# Side-chain swaps in an antibody Fv designed against Alba

Target, the DNA/RNA-binding protein Alba: MAEETTEKGTAKEKRRNDENTIFVGNKPPMSYVLAIVTQFNTSGSDEVVIKARGRAISRAVDAAEITRNRFVTDADVKNINISTESMTNEEGRTSNVSSIEICLTTKKKGK

Starting Fv: VH: EVTLKESGPALVKPTQTLTLTCTFSEFSLSDWTIQVGWIRQPPGKALEWLANIDWDDKKYYNPSLKNRLTISKDTSKNQVVLTMTNMDPVDTATYYCARKEDYDFDVWGQGTMVTVSS VL: DIQMTQSPSSLSASVGDRVTITCLASEDIYKYLAWYQQKPGKAPKLLIYAASTLESGVPSRFSGSGSGTDYTLTISSLQPEDFATYYCQQGFYVSITFGGGTKVEIK

Predicted starting complex, target first:
Amino acid sequence: MAEETTEKGTAKEKRRNDENTIFVGNKPPMSYVLAIVTQFNTSGSDEVVIKARGRAISRAVDAAEITRNRFVTDADVKNINISTESMTNEEGRTSNVSSIEICLTTKKKGK
Amino acid sequence: EVTLKESGPALVKPTQTLTLTCTFSEFSLSDWTIQVGWIRQPPGKALEWLANIDWDDKKYYNPSLKNRLTISKDTSKNQVVLTMTNMDPVDTATYYCARKEDYDFDVWGQGTMVTVSS
Amino acid sequence: DIQMTQSPSSLSASVGDRVTITCLASEDIYKYLAWYQQKPGKAPKLLIYAASTLESGVPSRFSGSGSGTDYTLTISSLQPEDFATYYCQQGFYVSITFGGGTKVEIK
Repeated sequence: MAEETTEKGTAKEKRRNDENTIFVGNKPPMSYVLAIVTQFNTSGSDEVVIKARGRAISRAVDAAEITRNRFVTDADVKNINISTESMTNEEGRTSNVSSIEICLTTKKKGK
Repeated sequence: EVTLKESGPALVKPTQTLTLTCTFSEFSLSDWTIQVGWIRQPPGKALEWLANIDWDDKKYYNPSLKNRLTISKDTSKNQVVLTMTNMDPVDTATYYCARKEDYDFDVWGQGTMVTVSS
Repeated sequence: DIQMTQSPSSLSASVGDRVTITCLASEDIYKYLAWYQQKPGKAPKLLIYAASTLESGVPSRFSGSGSGTDYTLTISSLQPEDFATYYCQQGFYVSITFGGGTKVEIK
């Protein structure tokens, strides 16, 4: 059954930044800190999710820590999830890779 | 040494459909932060973004052209394909494919000139 | 769509001059601005991303600055190989847009 689409081949999907999620790649951690801080400032949301796989996991942790210690000092880590995902490399081979999901929040607990 | 190379016809007649293939090497569209996109440039004019495709097969199109564009990928062949329907002489341009990492195009192909003429 | 307005559209300068190119976005783009250099007959080359971060291998005479809607590319001491057309590009919004370009010519 074909799903309804609003942009050819995808159903009502947005860029990953529009979903409060920052995917961490190969650039220096400060590039991702900029993305995280900007997401807090522009989305009106009190949560930002940081996702990374494989070698990018260390950069994701660095970006999260730099953000909450230096740029969004009222942010705390709400939760961290880890999992295994399948990735297909450029040669068409599939391998398992570790992934992380870090949720930062500026929402104070109900005190 | 990341590379991208465009291939396709140099000459297209008005109303025909243009099909361009981007073949790339030394990176994978499986990475969450990587996209491959198409940008064109009419002779002597500015760059115009056309379309991108990401690791999750999400597709992004220039809104003014979206009814004419289709982008697809074959990850096993390291290829991205753009089709553009109903070509017109004003679509004469150099067409580039490029890798987007995060928010910017860090590696570009050499470009391929497409002339739309009777 | 976000409009990106570059100025000037062209300029003439001598080797050694300080050159400044501006790019105005129609809305805040939160420093998601890239600068590209394009020489005749060649593909664009990324110079600066995130408004001020130099791409690897780019000479330190290039610098970028700005925030909000106003961004600037500066070449501190123009060299012969810098005669080219320069483009800005915003990457904050899904619909990617480029500026109209600034051609830098030898005086």

The site on Alba comprised a strand surface (Phe23, Lys51 to Arg53, Glu85), a loop bearing Lys27, and a helical face including Leu34 and Thr38. Initially, CDR-H1 covered the strands, acidic CDR-H3 residues met Lys27, and VL lay against the helix and reached Alba Arg15. Numbering is sequential along each chain.

All structures and effects on binding were computed rather than measured. Each trial modified the best design so far, termed the template, and was compared with it.

## 1. VH W32Y

VH W32Y improved predicted binding. Like tryptophan, tyrosine at this CDR-H1 position lay against Alba Phe23, Lys51, Ala52 and Arg53, but it also hydrogen-bonded to Glu85 and Ser99. A ring tipped with a hydroxyl probably suited this partly polar surface. VH Asp102 also gained a salt bridge to Alba Lys27, and the variant became the template.

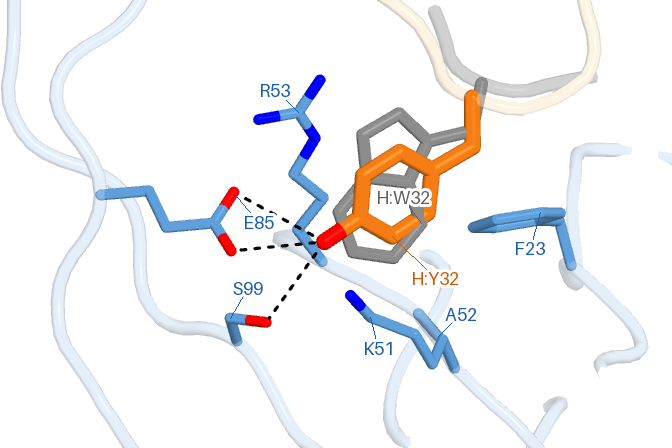
VH W32Y beside Alba Phe23, Arg53, Glu85 and Ser99, with the old side chain gray, the new one orange and target residues blue. The close-ups each come from a single predicted structure, whose polar contacts are dashed; the text counts only contacts that most of the models share.

## 2. VH E101T and VL Y32T

VH E101T with VL Y32T was computed to be strongly unfavorable and was dropped. In CDR-H3, Glu101 had hydrogen-bonded to Alba Lys27 and the Asn26 backbone, while VL Tyr32 had touched Alba Thr38. The variant could not be placed reliably; the shorter threonines may have fallen short of these partners.

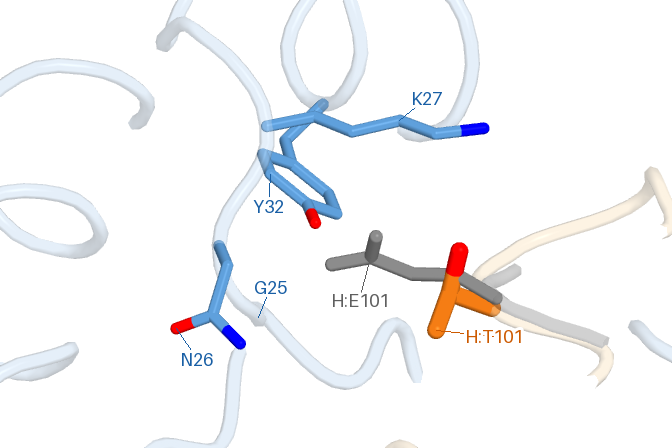
VH E101T, laid onto the template's pose near Alba Asn26 and Lys27.

## 3. VH S28N and VL Y49T

Predicted affinity was much lower with VH S28N and VL Y49T, so neither was kept. VH Ser28 had hydrogen-bonded to the Alba Thr88 backbone, and framework VL Tyr49 had rested against Alba Lys27. No dependable complex emerged, and disturbing either contact could have been responsible.

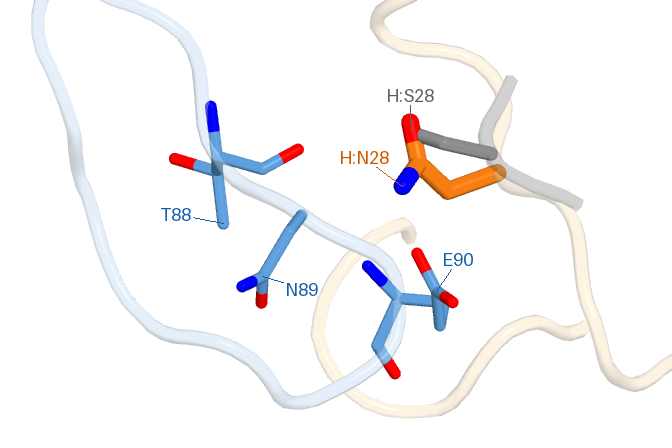
VH S28N, superimposed on the template's pose beside Alba Thr88 to Glu90.

## 4. VH K58N

VH K58N was predicted to be highly deleterious and was rejected. The CDR-H2 lysine had contacted Alba Glu4 and formed a salt bridge with Glu19. The new binding mode was uncertain, but asparagine presumably lacked the reach and charge to engage these acidic residues.

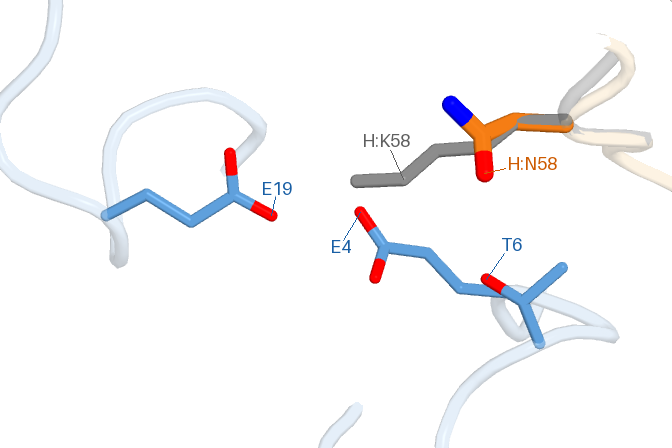
VH K58N, overlaid on the template's pose near Alba Glu4 and Glu19.

## 5. VH Y32D and VL F92I

Together, VH Y32D and VL F92I were expected to hurt binding severely. They removed one ring from the strand surface around Alba Phe23 and another, in CDR-L3, from Alba Arg15, leaving no credible pose. Aspartate would cover less surface and might repel Alba Glu85, although its effect was not isolated. The template was retained.

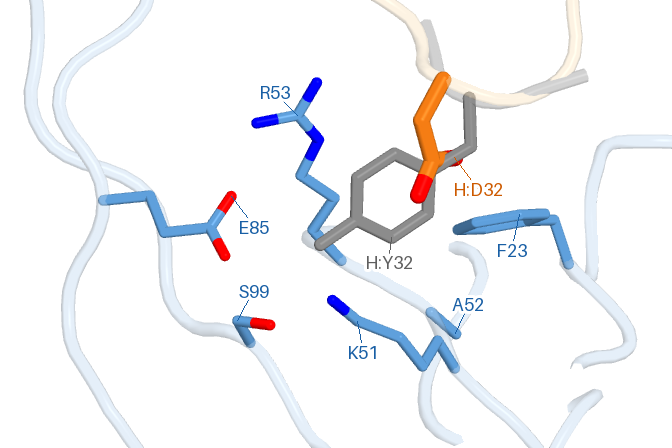
VH Y32D, laid onto the template's pose among Alba Phe23, Arg53 and Glu85.

## 6. VL Y93T and VL V94K

Predicted affinity was higher with VL Y93T and V94K, and both were carried forward. In CDR-L3, Tyr93 had touched Alba Arg15, while Val94 had touched Alba Arg16 and shared a backbone hydrogen bond with Lys14. Neither replacement made a persistent contact. Instead, the Fv shifted: VH Asp54 formed a salt bridge with Alba Arg16, VH Trp55 packed against that arginine, and VH Ser30 reached Alba Met87. The benefit may therefore have been indirect.

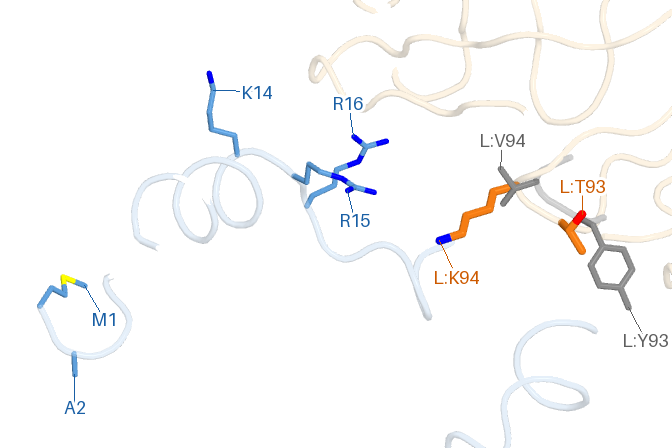
VL Y93T and V94K with Alba Lys14, Arg15 and Arg16.

## 7. VH Y32W and VH T33Q

VH Y32W with T33Q greatly reduced predicted binding, and both were discarded. Tryptophan preserved the strand packing but lost the hydrogen bond to Alba Glu85. VH Thr33 had contacted Alba Phe23, Val24 and Gly25, whereas the longer glutamine touched only Gly25, suggesting a poorer fit. The Fv moved, gaining salt bridges to Alba Asp18 and Glu19 but losing the VH contacts acquired in trial 6.

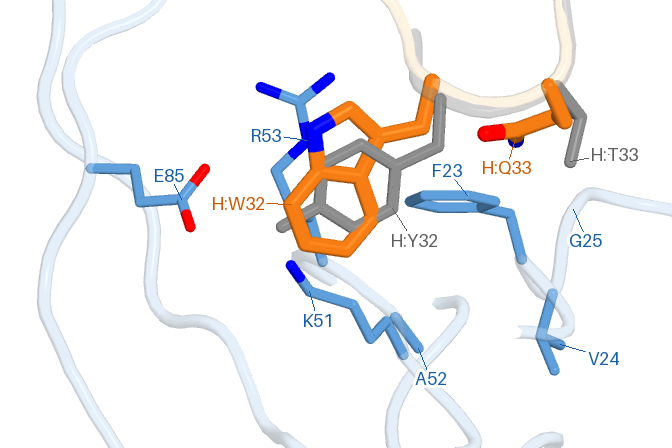
VH Y32W and T33Q beside Alba Phe23 to Gly25, Arg53 and Glu85.

## 8. VL K94V

The reversion VL K94V was computed to be very unfavorable, so lysine stayed. VL Lys94 had made no lasting contact and the variant had no reliable pose, leaving the result unexplained by contacts. Valine had been tolerated beside VL Tyr93, so its cost here may have depended on the neighboring threonine.

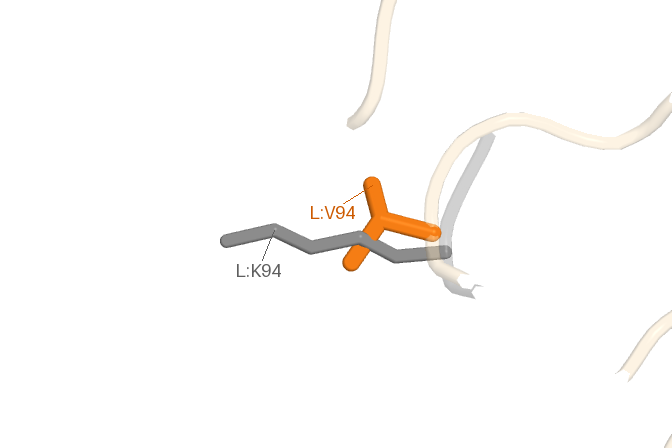
VL K94V, laid onto the template's pose, with no Alba residue close enough to draw.

## 9. VH Q35G and VL T93Y

The combination of VH Q35G and VL T93Y was predicted to be beneficial and became the template. Neither residue at VH position 35 engaged Alba steadily. Unlike threonine, the restored VL Tyr93 packed against Alba Lys12 and hydrogen-bonded through its backbone to Arg15. As the pose shifted, VH Tyr60 met Alba Arg15, and VH Tyr32 exchanged its hydrogen bond to Alba Glu85 for one to Arg53. These gains apparently outweighed lost VH Ser30 contacts and the approach of positively charged VH Lys100 to Alba Arg15. Neither swap could be credited alone.

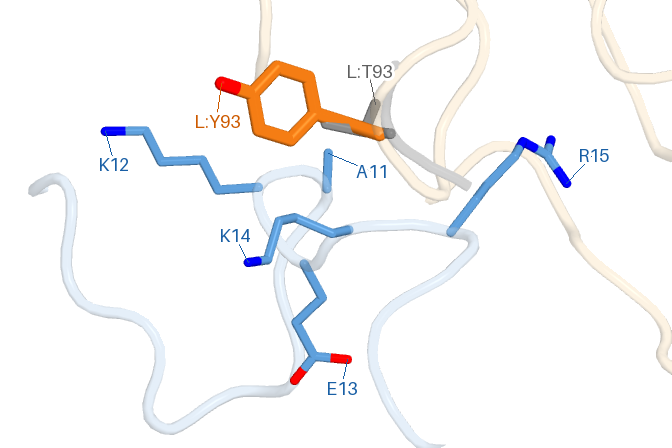
VL T93Y near Alba Lys12 and Arg15, with the old binder laid onto the new pose.

## 10. VH Y32D and VL Y32W

Pairing VH Y32D with VL Y32W sharply reduced predicted binding, and the template stood. VH Tyr32 had covered the strands, while VL Tyr32 had nestled against Alba Arg16, Leu34 and Thr38. Ring loss at the first site or crowding at the second was plausible, but the complex was too uncertain to tell.

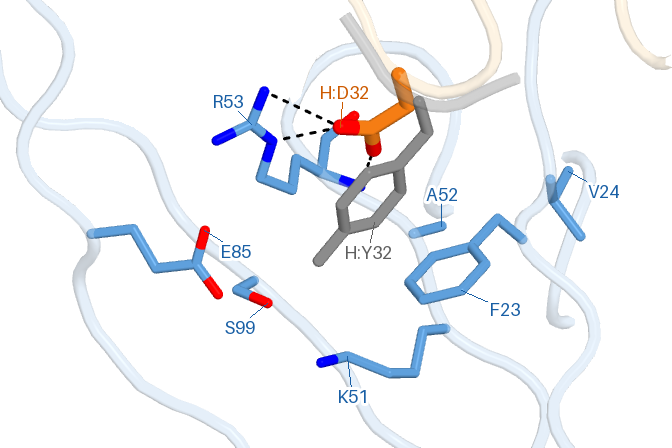
VH Y32D beside Alba Phe23, Lys51, Arg53 and Glu85.

## 11. VH Y32F and VH D104I

VH Y32F and D104I were jointly expected to hurt binding greatly and were not adopted. Phenylalanine lacked the hydroxyl of VH Tyr32, which had hydrogen-bonded to Alba Arg53, and isoleucine could not reproduce the salt bridge from VH Asp104 to Alba Lys27. No trustworthy pose was obtained; either polar loss could have contributed.

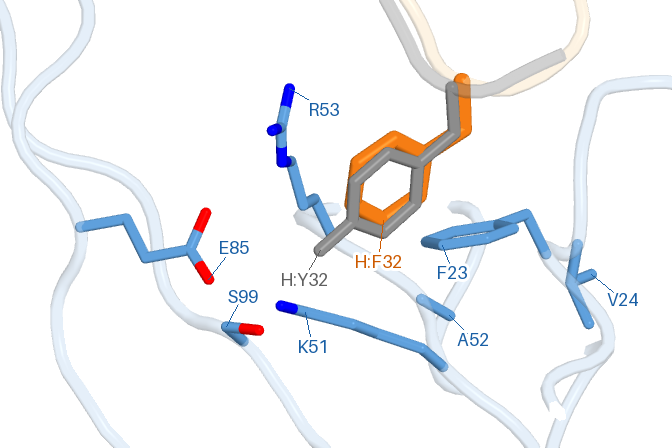
VH Y32F among Alba Phe23, Arg53 and Glu85.

## 12. VL Y93F

VL Y93F left predicted binding essentially unchanged. Phenylalanine preserved both the packing against Alba Lys12 and the backbone hydrogen bond to Arg15, suggesting that the hydroxyl was dispensable. The template kept tyrosine.

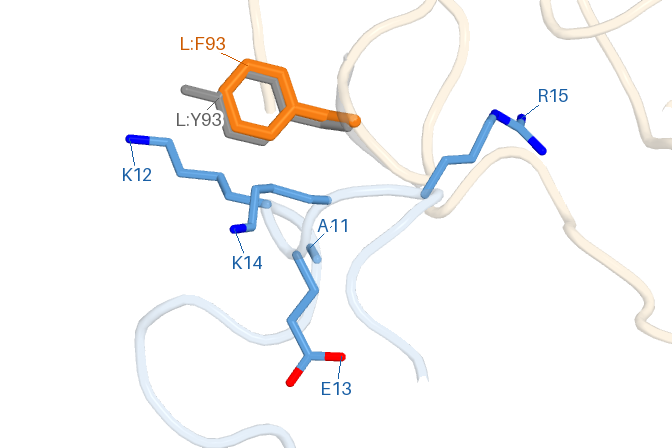
VL Y93F alongside Alba Ala11 to Arg15.

## 13. VL K94R

VL K94R was predicted to be roughly neutral and was not carried forward. Lysine had formed a salt bridge with Alba Glu13 and backbone hydrogen bonds to Glu13 and Arg15. In a shifted pose, arginine instead bonded backbone to backbone with Alba Lys14 and packed against Lys14 and the like-charged Arg16. VH Tyr103 gained contact with Alba Arg16 as VH Tyr60 left Alba Arg15, and the gains and losses seemed to cancel.

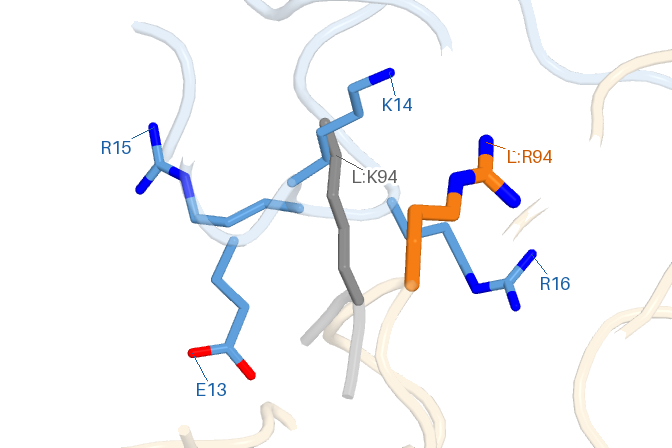
VL K94R alongside Alba Glu13 to Arg16.

## 14. VH Y32L and VL F92D

With VH Y32L and VL F92D, predicted affinity was far lower, and the pair was set aside. VH Tyr32 had offered the strands a flat ring and a hydroxyl, both absent from leucine. VL Phe92 had packed against Alba Lys14 and Thr38, a role that a small, charged aspartate probably filled poorly. The variant's orientation remained unresolved.

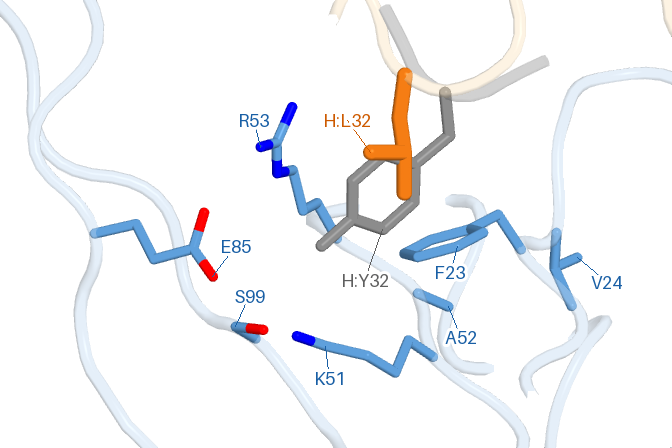
VH Y32L, overlaid on the template's pose near Alba Phe23 and Arg53.

## 15. VH Y32D and VH D102Y

VH Y32D with D102Y was computed to be strongly unfavorable, and neither was retained. The swaps removed the ring covering Alba Phe23 and the CDR-H3 carboxylate paired with Alba Arg16. No convincing complex resulted, possibly because both packing and charge pairing suffered.

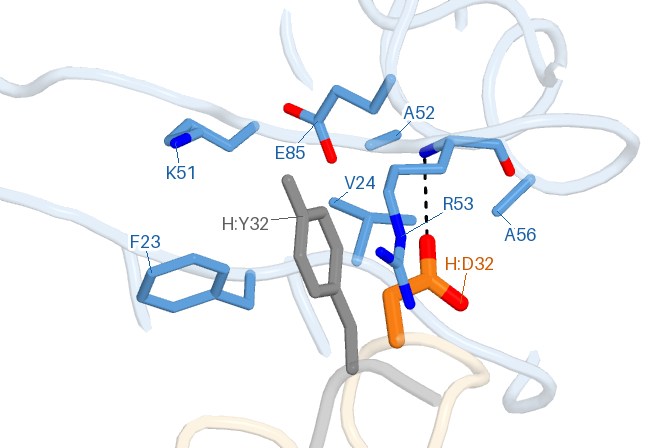
VH Y32D near Alba Phe23, Arg53, Ala56 and Glu85.

## Best design and target preferences

The trial 9 variant ranked best, with predicted binding far better than that of the starting Fv. It differed from the start by VH W32Y, VH Q35G and VL V94K, and its interface was modelled with confidence.

Final Fv: VH: EVTLKESGPALVKPTQTLTLTCTFSEFSLSDYTIGVGWIRQPPGKALEWLANIDWDDKKYYNPSLKNRLTISKDTSKNQVVLTMTNMDPVDTATYYCARKEDYDFDVWGQGTMVTVSS VL: DIQMTQSPSSLSASVGDRVTITCLASEDIYKYLAWYQQKPGKAPKLLIYAASTLESGVPSRFSGSGSGTDYTLTISSLQPEDFATYYCQQGFYKSITFGGGTKVEIK

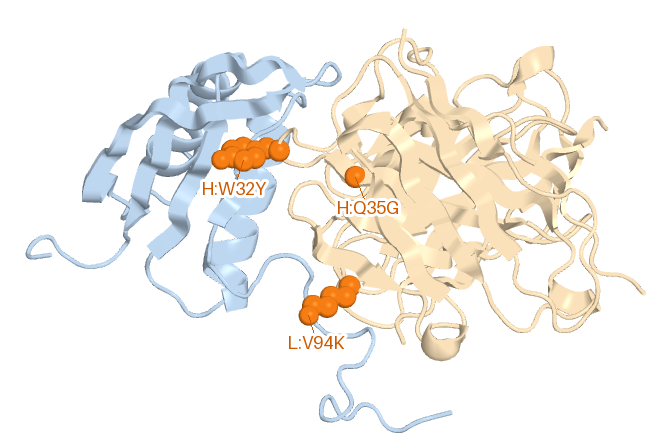
The final complex, with Alba pale blue, the Fv pale orange and side chains differing from the start as orange spheres.

On the strands around Alba Phe23 and Arg53, the predictions favored VH Tyr32, an aromatic able to hydrogen-bond, next to a compact VH Thr33. Acidic VH Glu101, Asp102 and Asp104 complemented Alba Lys27 and Arg16, while aromatic VL Tyr30, Tyr32 and Phe92 covered the helix and VL Tyr49 flanked Alba Lys27. Along the Alba loop from Lys12 to Arg15, CDR-L3 made backbone hydrogen bonds, accepting tyrosine or phenylalanine at VL position 93 and lysine or arginine at 94.

The predictions disfavored VH K58N and, beside VL Thr93, VL K94V. They also disfavored paired swaps that stripped rings from the strand and helix contacts or acids from CDR-H3, although the individual costs were not separated.